Client: The target is antibiotic biosynthesis monooxygenase: MIKVIMERTIKGRNVSEIVRLLRMLRVKAMQQPGYISGETLHAIDDPNSYLVISTWENLKDWEAWFNNPERQKLQAELDKYLEVPTNMRIFTY

My starting nanobody, numbered sequentially along the chain, is: QLQLVESGGGLVQAGGSMRLSCAASRNSRIYGMGWHRQAPGKQRELVAKIHIYTIDWADSVKGRFTISRDNTKNTVYLQMNSLKVEDTAVYYCAAQGHSGLFDYWGQGTQVTVSS

Structure prediction before any mutation:
Amino acid sequence: MIKVIMERTIKGRNVSEIVRLLRMLRVKAMQQPGYISGETLHAIDDPNSYLVISTWENLKDWEAWFNNPERQKLQAELDKYLEVPTNMRIFTY
Amino acid sequence: QLQLVESGGGLVQAGGSMRLSCAASRNSRIYGMGWHRQAPGKQRELVAKIHIYTIDWADSVKGRFTISRDNTKNTVYLQMNSLKVEDTAVYYCAAQGHSGLFDYWGQGTQVTVSS
Repeated sequence: MIKVIMERTIKGRNVSEIVRLLRMLRVKAMQQPGYISGETLHAIDDPNSYLVISTWENLKDWEAWFNNPERQKLQAELDKYLEVPTNMRIFTY
Repeated sequence: QLQLVESGGGLVQAGGSMRLSCAASRNSRIYGMGWHRQAPGKQRELVAKIHIYTIDWADSVKGRFTISRDNTKNTVYLQMNSLKVEDTAVYYCAAQGHSGLFDYWGQGTQVTVSS
């Protein structure tokens, strides 16, 4: 079991496009083999900064999602609206 | 800034072997590394890529090429055996960023296979 942690800082504009892209990413991830759960947290000290924590059964299943062309397209589109590139780290127990 | 440094290209006879190396130059969030190639007049194509758990490669190189990594040196290797003239191309090292796309590219190294 692993946790994938993604930090994002949005530009504070185009909120409807950002929300749509994030929802599409979440819905597609939930359909993948090995998906367990996900949380979205917002930084108290920066309303444009948020943290996504997802839990996957194993690294292989997450790597299959990471390399999924639909994910790659959606993530690339989302990146256009970010102040900085997504910071992503993967943790194991 | 991530830099990818390729080495090992050159001229080789058909049936021969060659090993390409690609070193990542500094700290970065690299989620996968691989090799693409571009022959004259052709589109760039994936040859092989390596992740922590999985390996993917083109059908045309299955059984002839091997990809491996040395995590202590942030280096990926492409061992090419039983080379054919059609393997002649510029070979590029590339790395996947958080998006899963190949966002980082080396300069490329020429591999020429003569008959």

Consultant: All the structures and binding effects here come from computation, not measurement.

Client: I'm deciding whether to order a candidate with isoleucine in place of the binder's Leu101. Does it bind better or worse than its parent, the starting design?

Consultant: Worse; predicted binding drops. Leu101, in CDR3, rests against the target's Gln72, and with isoleucine there is no reliable bound pose. The two side chains are the same size, so branching closer to the backbone may be what fits poorly.

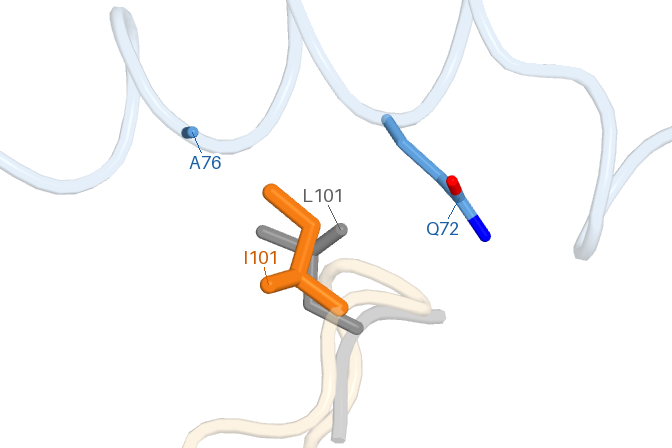
Isoleucine (orange) in place of Leu101 (gray), with the target's Gln72 and Ala76 in blue. Throughout, dashed lines are the polar contacts of just the one model drawn; the discussion ignores those that don't recur across predictions.

Client: Would serine in place of Arg29 make a stronger or a weaker candidate?

Consultant: Much weaker, the prediction suggests. This CDR1 arginine only grazes the target's Asn87, yet the serine version cannot be placed with confidence. So slight a contact doesn't explain so large a loss.

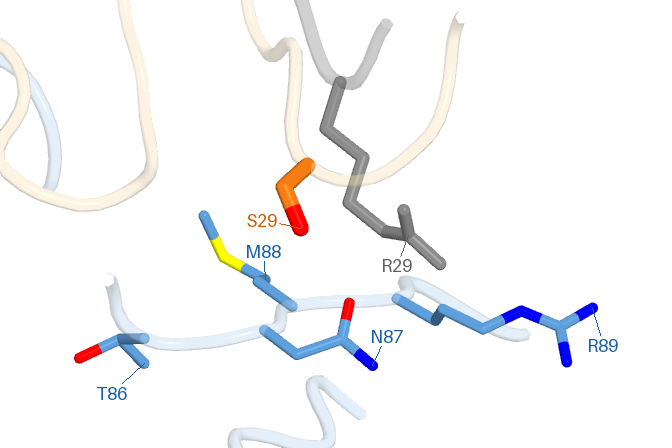
Serine in place of Arg29, near the target's Thr86, Asn87, Met88 and Arg89.

Client: Which way does asparagine in place of Gln96 shift affinity?

Consultant: Downward; predicted affinity falls sharply. Gln96 in CDR3 lies against the target's Phe66 and hydrogen-bonds to its Asn67. Asparagine keeps the amide but is one carbon shorter, and it yields no convincing complex. The amide probably needs glutamine's full reach.

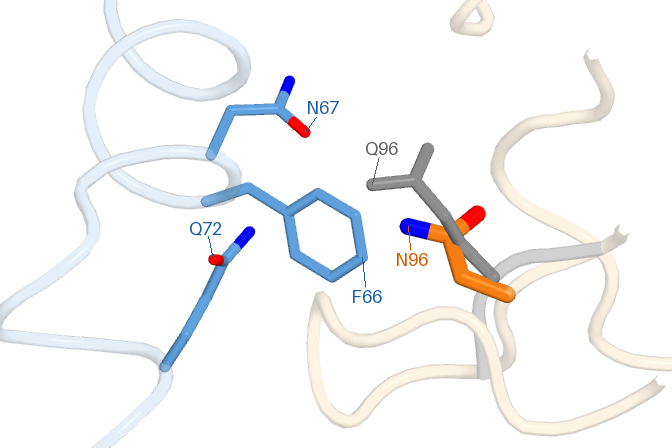
Asparagine in place of Gln96, overlaid on the parent's pose beside the target's Phe66, Asn67 and Gln72.

Client: True or false: isoleucine in place of Gly97 changes binding very little.

Consultant: False; modelled binding deteriorates badly. Gly97 only brushes the target's Phe66, and the candidate has no dependable pose. Glycine allows backbone angles that isoleucine resists, so the swap may distort CDR3, though the contacts alone don't show that.

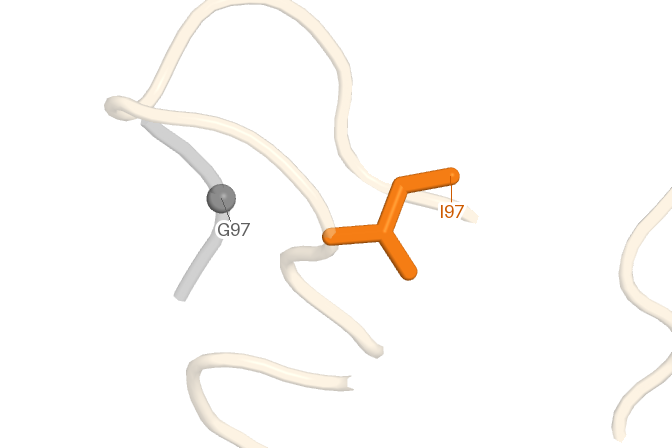
Isoleucine in place of Gly97, with no target residue near enough to draw.

Client: If I order arginine in place of His51, should I expect better or worse binding than the parent's?

Consultant: Far worse, by prediction. His51 in CDR2 sits against the target's Glu63 and hydrogen-bonds to its Asn67. Arginine might look like a natural partner for glutamate, but no trustworthy pose emerges. A compact ring may fit where a long, charged chain cannot.

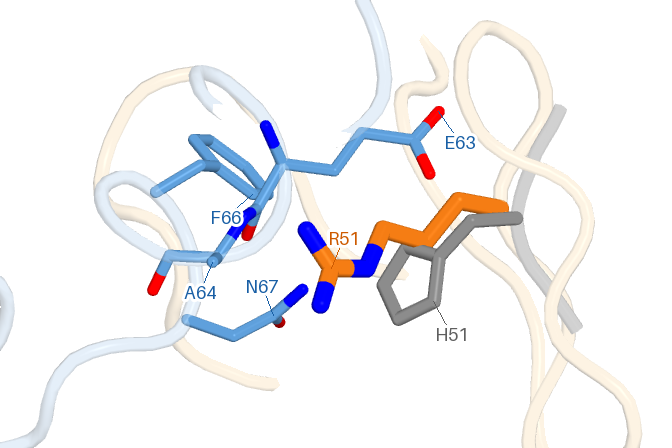
Arginine in place of His51, overlaid on the parent's pose near the target's Glu63, Phe66 and Asn67.

Client: Is a candidate with aspartate in place of Ser99 stronger or weaker?

Consultant: Much weaker, it seems from the prediction. Ser99 in CDR3 touches the target's Gln75, and its backbone hydrogen-bonds to the target's Arg71. Aspartate leaves the binding mode unresolved. Its charge may be costly to bury, particularly with the target's Asp79 nearby.

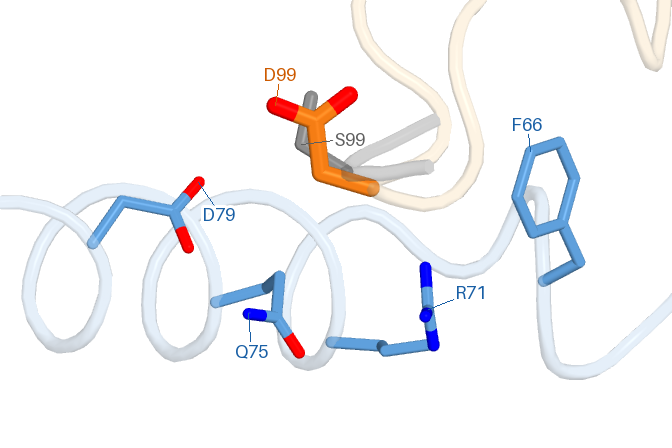
Aspartate in place of Ser99, superposed on the parent's pose with the target's Arg71, Gln75 and Asp79.

Client: Predict how isoleucine in place of Gly100 moves affinity.

Consultant: Downward; computed affinity drops steeply. The backbone of this CDR3 glycine hydrogen-bonds to the target's Gln72, whereas the candidate finds no clear placement. Where the main chain comes that close, a branched side chain could crowd the target's helix or bend the loop away.

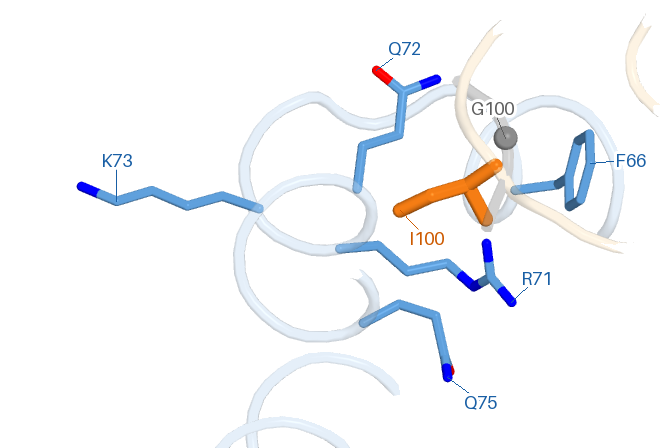
Isoleucine in place of Gly100, set on the parent's pose by the target's Arg71, Gln72 and Gln75.

Client: True or false: arginine in place of Tyr53 makes little difference.

Consultant: False; predicted binding deteriorates. Tyr53 in CDR2 makes only glancing contact with the target's Glu63, and arginine gives no reliable complex. Repulsion from the target's nearby Lys60 is possible, but the contacts don't settle the cause.

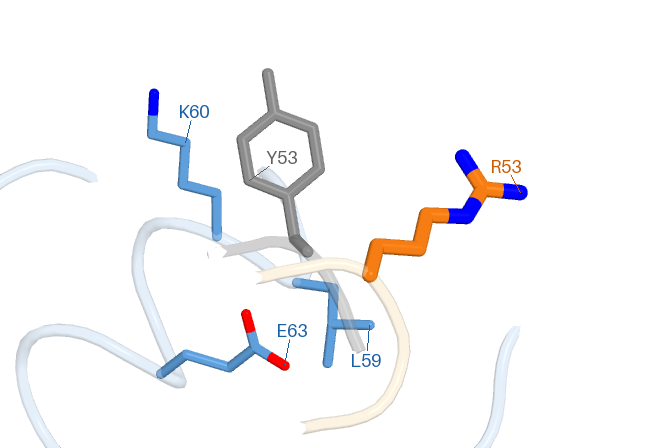
Arginine in place of Tyr53, with the target's Leu59, Lys60 and Glu63.

Client: I'm considering arginine in place of Leu101. Better or worse than the parent?

Consultant: Worse; binding is expected to drop. Leucine's contact with the target's Gln72 gives way to an uncertain pose. Arginine could in principle hydrogen-bond to glutamine, but together with the isoleucine result, this suggests that leucine's particular shape matters.

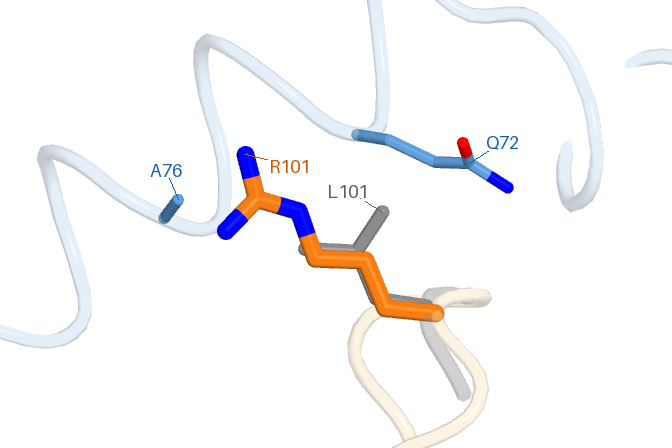
Arginine in place of Leu101, beside the target's Gln72 and Ala76.

Client: Would tryptophan in place of Ser99 be stronger or weaker?

Consultant: Far weaker, as modelled. Serine fits against the target's Gln75 while its backbone bonds to the target's Arg71, and the bulky indole yields no credible arrangement. Since aspartate also fares badly, this spot appears to want something small and uncharged.

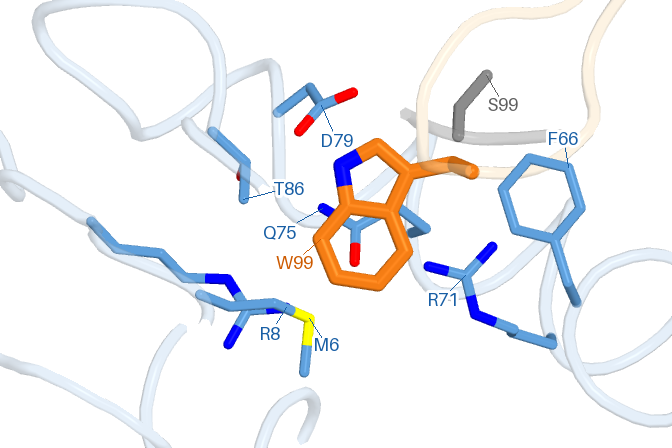
Tryptophan in place of Ser99, overlaid on the parent's pose among the target's Phe66, Arg71, Gln75, Asp79 and Thr86.

Client: In which direction does valine in place of Ile52 shift affinity?

Consultant: Neither; predicted affinity is about unchanged. Like isoleucine, valine at this CDR2 position leans on the target's Leu59 and hydrogen-bonds through its backbone to the target's Glu63, so the extra carbon seems dispensable. Elsewhere, the binder's His98 gains a hydrogen bond to the target's Thr86, while His51 loses its bond to the target's Asn67. With no clear gain, the parent keeps Ile52.

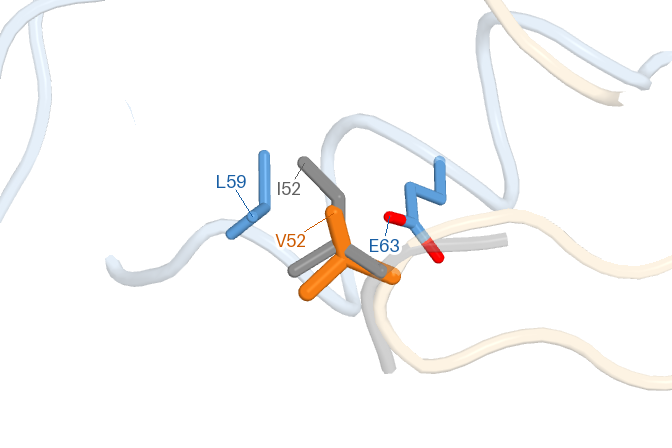
Valine in place of Ile52, next to the target's Leu59 and Glu63.

Client: True or false: glycine in place of Leu101 leaves binding much as it is.

Consultant: False; computed binding weakens. Glycine removes the side chain that meets the target's Gln72, and the pose becomes doubtful. Reshaping, charging and removing that side chain all cost something, which points to useful packing by leucine.

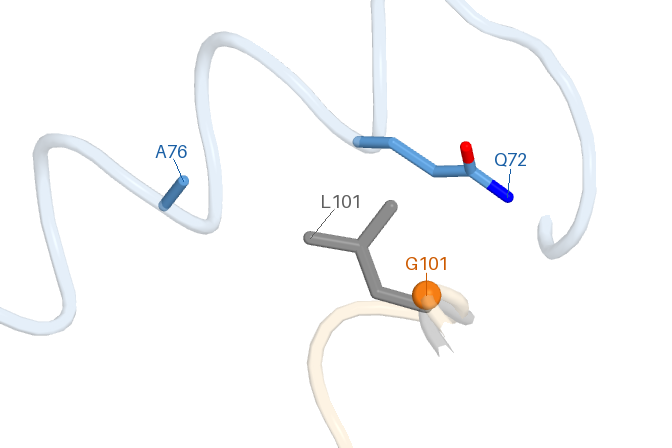
Glycine in place of Leu101, near the target's Gln72 and Ala76.

Client: Suppose I order methionine in place of Tyr31. Does it bind better or worse?

Consultant: Worse; predicted binding declines. Tyr31 in CDR1 nestles against the target's Phe66 and Met88 and hydrogen-bonds to the backbone of that Met88. The candidate has no well-defined pose. Methionine is hydrophobic too, but it lacks both the ring and the hydroxyl, and either could matter.

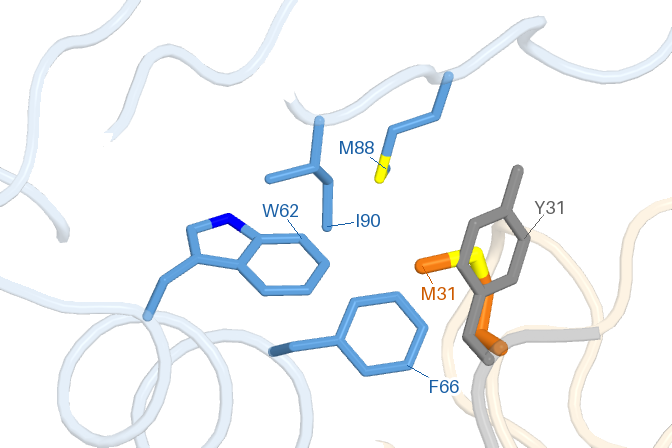
Methionine in place of Tyr31, among the target's Trp62, Phe66, Met88 and Ile90.

Client: Does arginine in place of Ile52 give a stronger or a weaker candidate?

Consultant: Weaker, going by the prediction. Isoleucine covers the target's Leu59 and makes a backbone bond to its Glu63, while arginine cannot be positioned reliably. Given that valine is tolerated, the likely need is a nonpolar partner for Leu59.

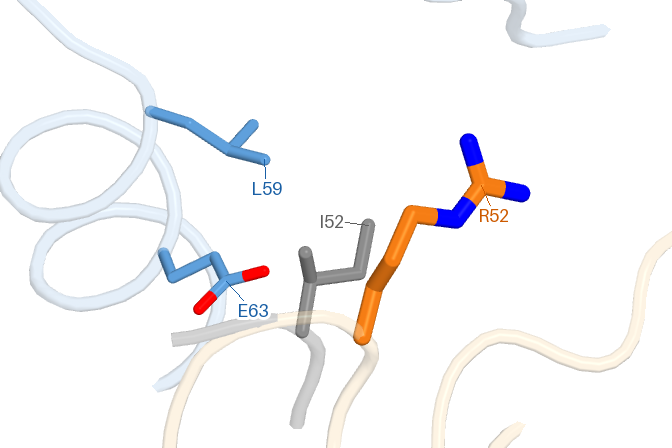
Arginine in place of Ile52, by the target's Leu59 and Glu63.

Client: Predict the direction of the affinity shift with serine in place of His98.

Consultant: Upward; affinity is predicted to rise, and this candidate becomes the parent. His98 in CDR3 contacts the target's Gln75, Pro85, Thr86 and Met88 and hydrogen-bonds to its Asp79. Of those, serine keeps only the Thr86 contact, and it also retains the backbone bond to the target's Arg71. Losing contacts doesn't explain a gain. Perhaps histidine is crowded there, or costs more to strip of water than its interactions repay.

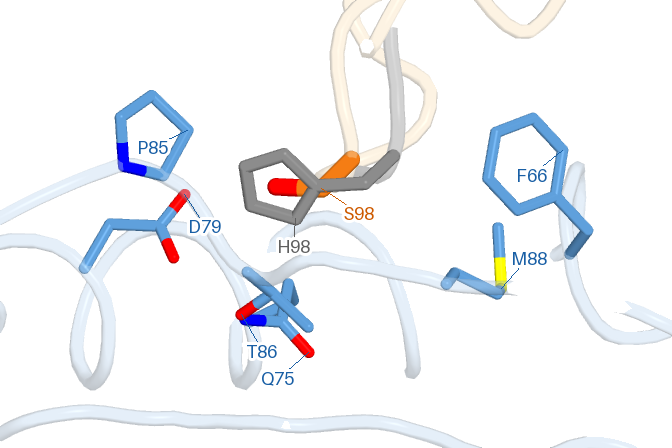
Serine in place of His98, with the target's Gln75, Asp79, Pro85, Thr86 and Met88.

Client: True or false: compared with the parent carrying Ser98, valine in place of Tyr53 changes binding very little.

Consultant: False; predicted binding improves greatly, and the swap is kept. In this parent, Tyr53 lies against the target's Leu59, with a backbone hydrogen bond to its Glu63. Valine preserves both and adds contact with the target's Lys60. Next door, the binder's Thr54 regains a backbone bond to Glu63 that the starting design has and this parent lacks. A compact nonpolar side chain probably lets CDR2 settle against the helix better than tyrosine or arginine does.

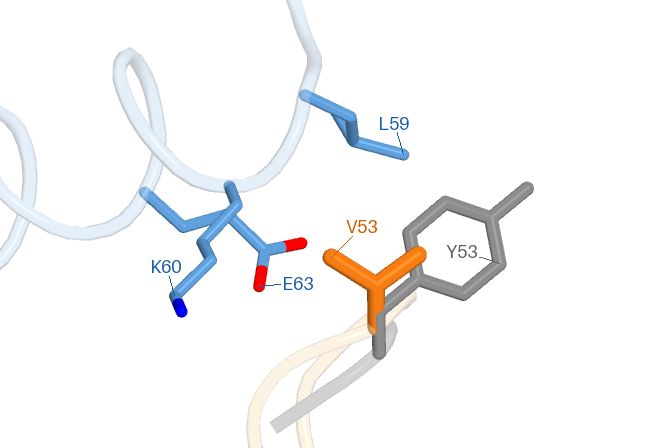
Valine in place of Tyr53, alongside the target's Leu59, Lys60 and Glu63.

Client: Which design ranks best overall?

Consultant: The one with serine in place of His98 and valine in place of Tyr53. Its predicted binding is far better than the starting design's, though confidence in the modelled interface is only moderate. Its sequence is: QLQLVESGGGLVQAGGSMRLSCAASRNSRIYGMGWHRQAPGKQRELVAKIHIVTIDWADSVKGRFTISRDNTKNTVYLQMNSLKVEDTAVYYCAAQGSSGLFDYWGQGTQVTVSS

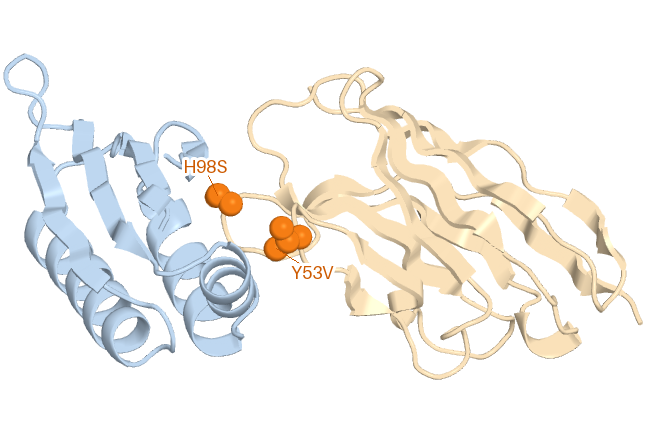
The whole complex, with the target pale blue, the binder pale orange, and the binder's Val53 and Ser98 side chains as orange spheres.

Client: So what does this target want from a binder?

Consultant: In CDR2, the predictions favor compact nonpolar side chains against the target's Leu59 and Lys60: isoleucine or valine at 52, and valine at 53. The backbone from 52 to 54 and the Thr54 side chain hydrogen-bond to the target's Glu63, while the His51 ring meets its Trp62, Glu63 and Phe66. The binder's Lys49 and Gln96 both bond to the target's Asn67.

In CDR1, they favor tyrosine at 31, against the target's Phe66 and Met88, and arginine at 29, which in the best design hydrogen-bonds to the backbone of the target's Pro85. In CDR3, they favor glutamine's reach at 96, then small residues: Gly97, Ser98, Ser99 and Gly100. That stretch offers backbone bonds to the target's Arg71 and Gln72, with Leu101 resting on the latter.

They argue against shortening Gln96, adding bulk at 97, 99 or 100, putting aspartate at 99, replacing Leu101, or placing arginine at 51, 52 or 53, even with a glutamate nearby. Overall, they favor side chains small enough to let the loop backbones reach the target, with larger ones kept where their shape fits.